The target, the flagellar secretion chaperone FliSB of Pseudomonas aeruginosa: MYAMKAMKQYQQVSIEAQVSDANPHRLIQLLMQGGLERLAQARGAMEREQIPEKGILIGKAIGIIGGLREALDSERGGELAGNLDRLYEYMIARLVEANTSNDTSLLDEVSALLLEVKSGWDGISH

The starting binder, a nanobody: QVQLVESGGGLVQAGGSLRLSCAASGFTSPGGILAWFRRAPGKEREFVAAIRWLLGTTYYADSVKGRFTISRDHAKNTVSLQMNSLRPEDTAVYYCAAAERARPDTIGDPEYYYWGQGTRVTVSA

This is the structural model for those sequences.
């Protein structure tokens, strides 16, 4: 359920996905990958001083991370879900700051954190 | 104000175990990382292990993989290093360190801003 909401935001960044064929674990993988791709594109746009494009790309990354937040099951996820929720909140705040300051180091920080989350997610048996 | 205080060092025979603890008062960064470094007599400080404070992702130097385990306890605000199968080469002063924004590609980098005073570990033959 929540993964489909987040997937819709991911698709808004022009990345095609076979949502109807993916299990919930795969949907989250696709969201995380889409988030990483948007952050990399935003970094490049920021370096080239393409301010309107950079803002759109950061906004899409924020939407994807917000969708990952909504996909968390706080009743059944325990401490890990709470930790991830706090981390996603932090990442969104850092992206807002990156957008206003045009500081690529903040994009790099969020990319590294999202990659760590994805690496853990990819390692889960399903 | 972040303060790091190590404890648990001592004298142990080769093959033995020790558990180091680091009280990380004031450290609250959600994206932060805590690490253990060590300095052997006459050598430069080297990376031992690190843990992403919130996520729990762990990193180890090759020389300690399989023998050392890093862990954290959010309730006690501590990071621990369980050291098993100790060797004389593990003799060093062990330092707790912290960074608010360490990236995976800089885990062993000197960008750690906060450092403890160290705890001495001596492993006798």
């Amino acid at each position: 359920m929540y993964a489909m909401k987040a997937m819709k935001q991911y698709q808004q960044v022009s990345i095609e996905a076979q949502v109807s064929d993916a299990n919930p674990h795969r949907l989250i993988q696709l969201l995380m990958q889409g988030g990483l791709e948007r952050l990399a594109q935003a970094r490049g746009a920021m370096e080239r001083e393409q301010i309107p494009e950079k803002g759109i790309l950061i906004g899409k990354a924020i939407g994807i991370i917000g969708g990952l937040r909504e996909a968390l099951d706080s009743e059944r996820g325990g401490e890990l879900a709470g930790n991830l929720d706090r981390l996603y909140e932090y990442m969104i705040a850092r992206l807002v700051e990156a957008n206003t300051s045009n500081d690529t180091s903040l994009l790099d920080e969020v990319s590294a954190l999202l990659l760590e989350v994805k690496s853990g997610w990819d390692g889960i048996s399903h | 104000q972040v303060q790091l205080v190590e404890s648990g060092g001592g004298l142990v025979q080769a093959g033995g175990s020790l558990r180091l603890s680091c009280a990380a008062s004031g450290f609250t960064s959600p994206g932060g990382i805590l690490a253990w470094f060590r300095r052997a007599p006459g050598k430069e400080r080297e990376f031992v292990a690190a843990i992403r404070w919130l996520l729990g992702t762990t990193y180890y130097a090759d020389s300690v993989k399989g023998r050392f385990t890093i862990s954290r306890d959010h309730a006690k605000n501590t990071v621990s290093l369980q050291m098993n199968s100790l060797r004389p080469e593990d003799t060093a002063v062990y330092y707790c360190a912290a960074a608010e924004r360490a990236r995976p590609d800089t885990i062993g980098d000197p960008e750690y801003y906060y450092w403890g005073q160290g705890t001495r570990v001596t492993v006798s033959a």

The site lies on FliSB's helices, where hydrophobic Leu87, Tyr90, Leu113 and Val117 sit among charged residues such as Glu109 and Glu116. All three binder loops reach it: CDR1 at Tyr90, CDR2 around Leu87 and Glu116, and CDR3 around Glu109. Residues are numbered sequentially along each chain, not by an antibody scheme. All structures and binding effects here are computed, not measured.

## Mutant 1: R101G

Arg101 in the binder's CDR3 forms a salt bridge with target Glu109 and a hydrogen bond with Ser105, close to the like-charged Arg94. The modelled interface after R101G is far less stable, so the starting design remains the incumbent, the best so far. No reliable pose emerges, perhaps because glycine leaves a gap and loosens the loop.

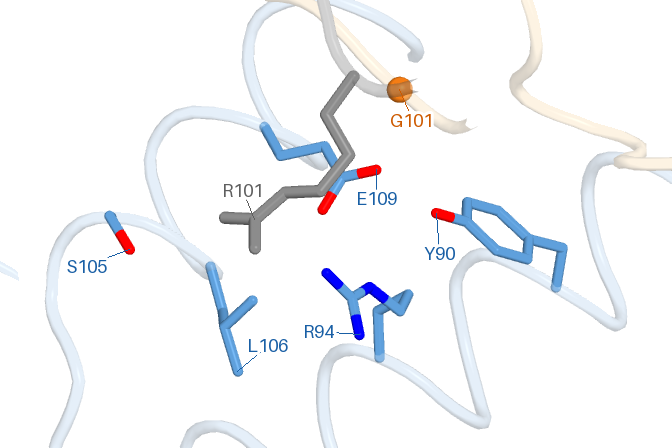
R101G near target Arg94, Ser105 and Glu109, with the old side chain gray, the new one orange and target residues blue. Dashes in these pictures mark polar contacts in a single prediction; only those that persist from model to model count as bonds in the text.

## Mutant 2: G31A

Gly31 in CDR1 only grazes target Tyr90 and Leu113. Should the binder carry G31A, its affinity is predicted to rise, and this mutant becomes the incumbent. Ala31 rests against both residues, its methyl group probably filling a small hydrophobic hollow. Binder Arg101 gains a hydrogen bond to Tyr90 but stops packing against Glu109, and binder Arg103 loses its salt bridge to target Asp108.

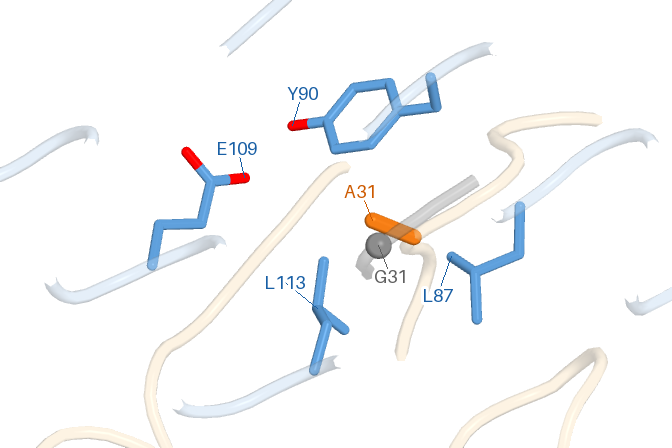
G31A beside target Leu87, Tyr90 and Leu113.

## Mutant 3: R101W

Binder Arg101 now links target Tyr90 and Glu109 through polar contacts. With R101W, the nanobody ends up binding far worse in the prediction, and arginine stays. The mutant cannot be placed with confidence, possibly because tryptophan's double ring is too bulky here.

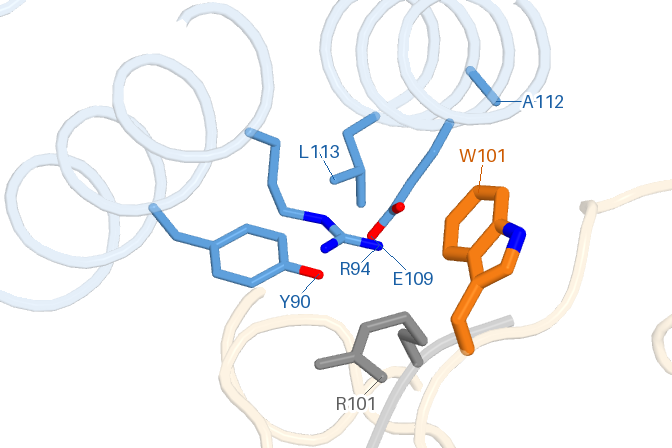
R101W among target Tyr90, Arg94, Glu109 and Leu113.

## Mutant 4: P110S

Pro110 in CDR3 has no lasting contact with FliSB. The computed interface after P110S is more stable, and the substitution joins G31A in the incumbent. Serine also stays clear of the target, but binder Ala102 now meets target Leu113, and binder Arg101 trades its Tyr90 hydrogen bond for packing on Glu109. Removing the rigid proline may let the loop settle differently.

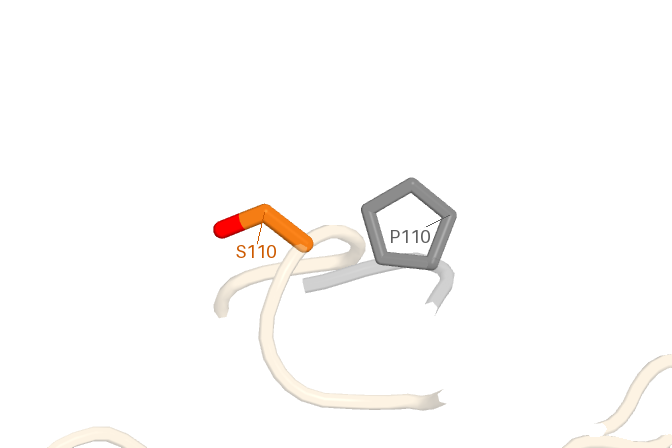
P110S, with no target residue near enough to draw.

## Mutant 5: R103H

In this incumbent, CDR3's Arg103 no longer touches the target consistently. With R103H, affinity is expected to fall, so the substitution is dropped. Histidine finds no partner either. Binder Arg101 shifts its packing from target Glu109 to Arg94, while the backbone of binder Ala102 hydrogen-bonds to Glu109. Pressing two arginines together may be costly, but the contacts offer no firm explanation.

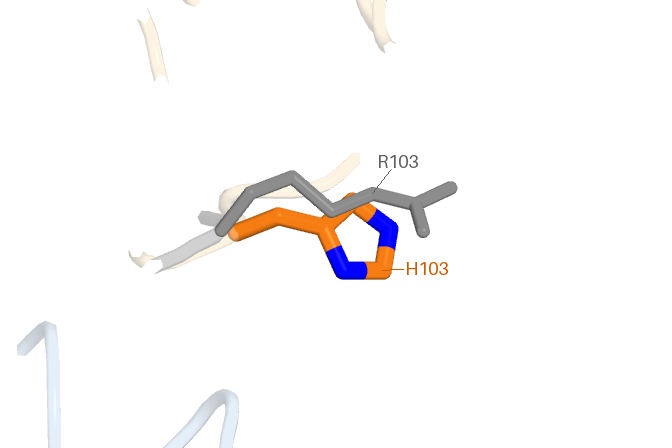
R103H, with no target residue within drawing range.

## Mutant 6: P104F

Pro104, next along CDR3, also lacks a steady partner by now. As for P104F, the binder is predicted to bind worse, and the incumbent stands. Phe104 lies against target Glu116, which loses its hydrogen bond from binder Tyr59, and binder Ala102 replaces Arg101 in packing on target Glu109. A wholly nonpolar ring may be poor compensation for the lost bond.

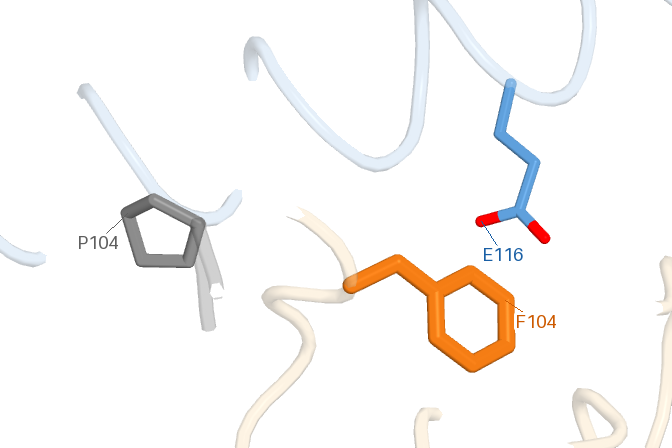
P104F at target Glu116, with the previous binder laid onto the new pose.

## Mutant 7: L54I

Leu54 in CDR2 leans on target Asn83 and Arg86, and its backbone hydrogen-bonds to Asn83. The modelled interface after L54I is about as stable as before, so leucine is kept. Ile54 retains only the packing with Asn83, while the binder's framework His74 moves its hydrogen bond from target Glu79 to Asn83. That shift may partly offset the losses.

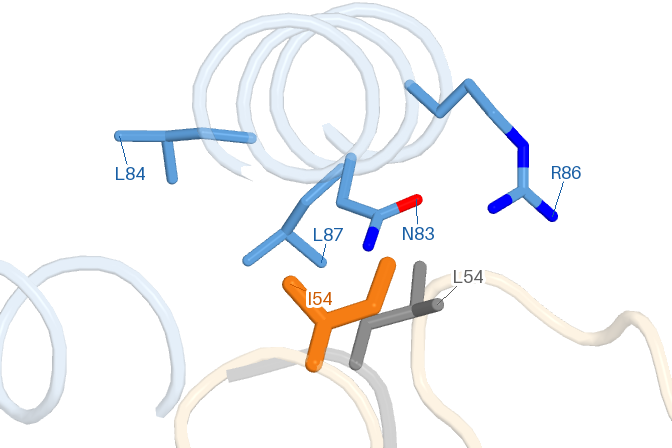
L54I beside target Asn83, Leu84, Arg86 and Leu87.

## Mutant 8: A31R

Binder Ala31 sits against target Tyr90 and Leu113. Should the binder carry A31R, its predicted affinity falls steeply, and alanine stays. No dependable pose is found. A long, charged side chain probably cannot fit the hydrophobic space that takes a methyl group.

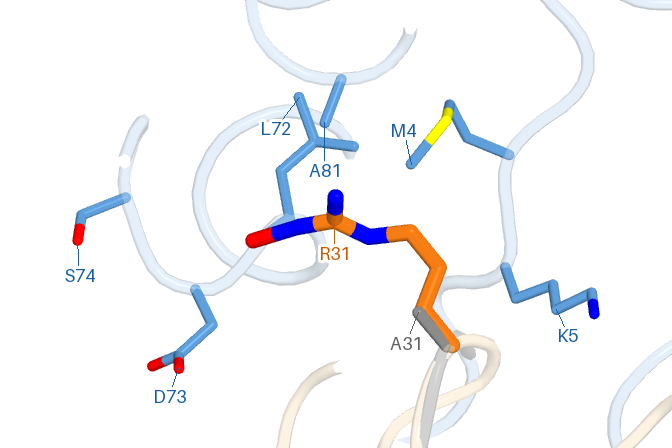
A31R with target Met4, Lys5, Leu72 and Asp73, the previous binder overlaid on the new pose.

## Mutant 9: R101Y

Binder Arg101 both packs and pairs its charge with target Glu109, still near Arg94. With R101Y, the nanobody ends up with weaker predicted binding, and the incumbent holds. Tyr101 covers Glu109 and Leu113, and binder Pro104 reaches target Glu116, but binder Leu54 leaves target Arg86 and binder Ala102 leaves Leu113. A single ring evidently fits, though its hydroxyl may be awkward to bury.

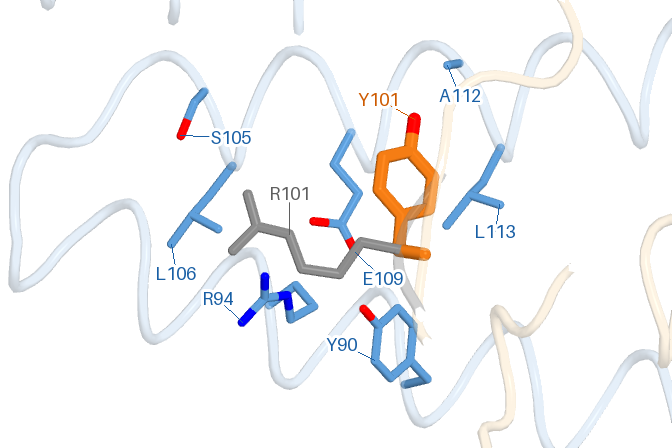
R101Y among target Tyr90, Arg94, Glu109 and Leu113.

## Mutant 10: P104Y

The incumbent's Pro104 still makes no regular contact with FliSB. After P104Y, the interface is computed to be slightly more stable, enough to carry the substitution forward. Tyr104 lies along target Ser111, Ala112 and Leu115. Since phenylalanine fares worse in the same background, the hydroxyl may favor this different, partly polar resting place.

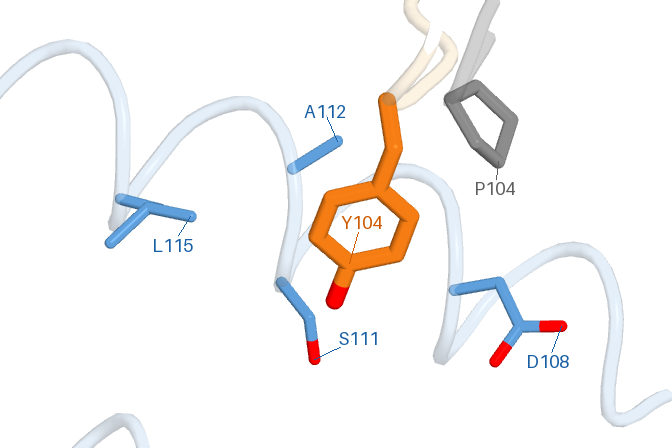
P104Y beside target Ser111, Ala112 and Leu115.

## Mutant 11: R101F

Binder Arg101 engages target Glu109 and Ser105, with Arg94 nearby. Given R101F, affinity is expected to rise, and the mutant becomes the incumbent. Phe101 presses on Glu109 and Leu113. Binder Tyr104 leaves target Ser111 and gains Glu116, while binder Tyr59 and Ala102 lose their contacts with target Glu116 and Leu113, respectively.

Phenylalanine plausibly adds hydrophobic contact and relieves repulsion from Arg94, without tryptophan's bulk or tyrosine's hydroxyl. Those rings were tried without Tyr104, however, so the background may matter too.

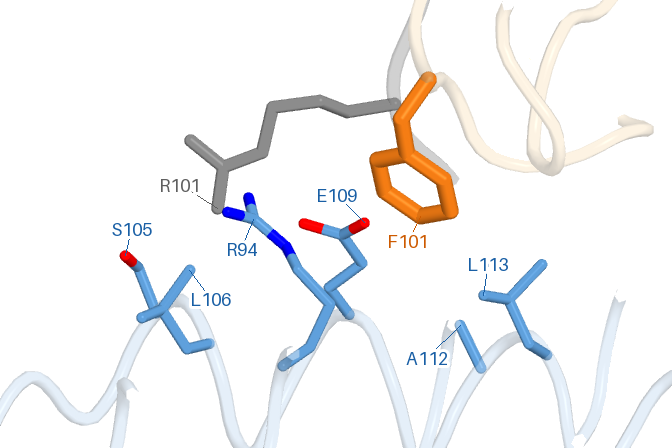
R101F among target Arg94, Glu109 and Leu113.

## Mutant 12: P30M

Pro30 in CDR1 rests on target Tyr90. As for P30M, the binder ends up far worse in modelled binding, and proline stays. No convincing pose results. Proline may both supply a compact contact and shape the loop, which flexible methionine would do poorly.

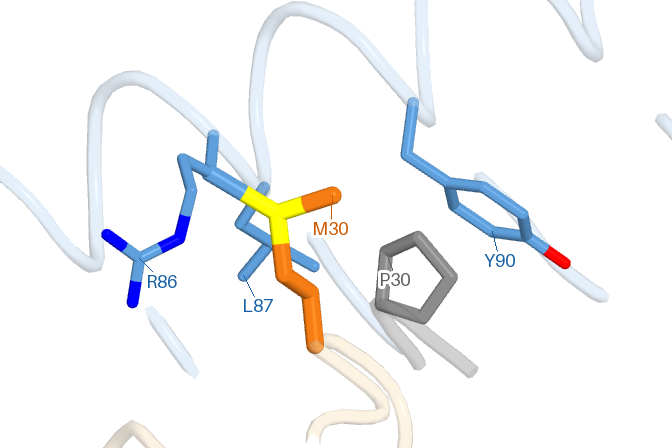
P30M near target Arg86, Leu87 and Tyr90.

## Mutant 13: T57S

Thr57 in CDR2 hydrogen-bonds to target Glu116 and packs against it. The predicted interface after T57S is less stable, so threonine is retained. Serine keeps both interactions, and binder Arg52 even gains contact with target Leu113. The contacts do not explain this loss.

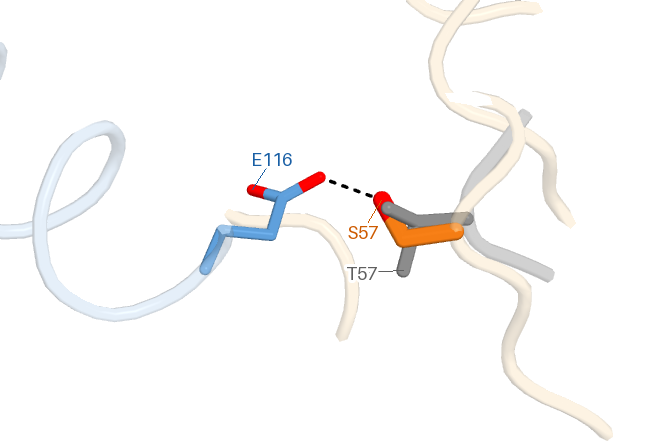
T57S beside target Glu116.

## Mutant 14: A31W

Binder Ala31 remains tucked against target Tyr90 and Leu113. Should the binder carry A31W, its computed affinity drops sharply, leaving the incumbent unchanged. As with arginine here, no trustworthy pose appears, suggesting that size matters even when the side chain is hydrophobic.

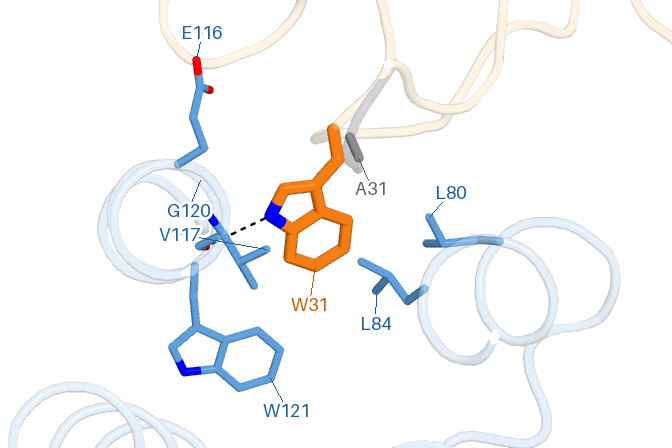
A31W with target Leu80, Leu84, Val117 and Trp121, the previous binder overlaid on the new pose.

## The resulting design

The best design overall, predicted to bind far better than the start, is G31A/R101F/P104Y/P110S: QVQLVESGGGLVQAGGSLRLSCAASGFTSPAGILAWFRRAPGKEREFVAAIRWLLGTTYYADSVKGRFTISRDHAKNTVSLQMNSLRPEDTAVYYCAAAEFARYDTIGDSEYYYWGQGTRVTVSA

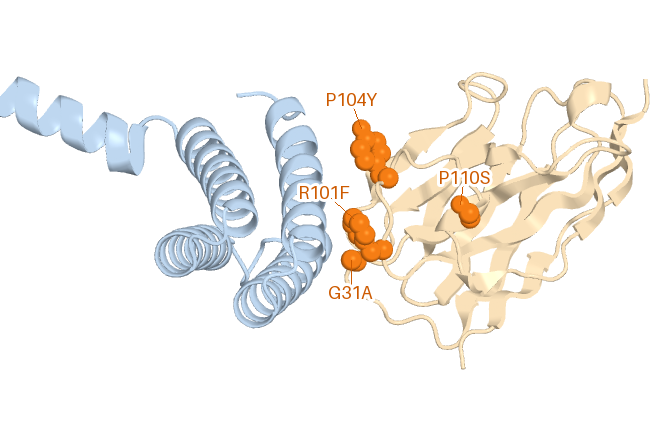
The whole complex, with FliSB pale blue, the binder pale orange and the substituted side chains as orange spheres.

The predictions favor a binder that covers FliSB's Tyr90 and Leu113 with closely sized nonpolar groups: proline at 30, alanine at 31 and phenylalanine at 101. In CDR2, Leu55 lies against target Leu84, Leu87 and Val117, and Arg52 pairs with target Glu116, though neither position is varied here. Threonine is preferred to serine at binder position 57, while leucine or isoleucine serves at 54, against target Asn83. In CDR3, tyrosine at 104 helps slightly, and serine at 110 seems to help indirectly.

The substitutions most strongly disfavored are large residues at 31, methionine at 30, and glycine or tryptophan at 101. Tyrosine at 101, histidine at 103 and phenylalanine at 104 carry smaller predicted costs, but are also best avoided.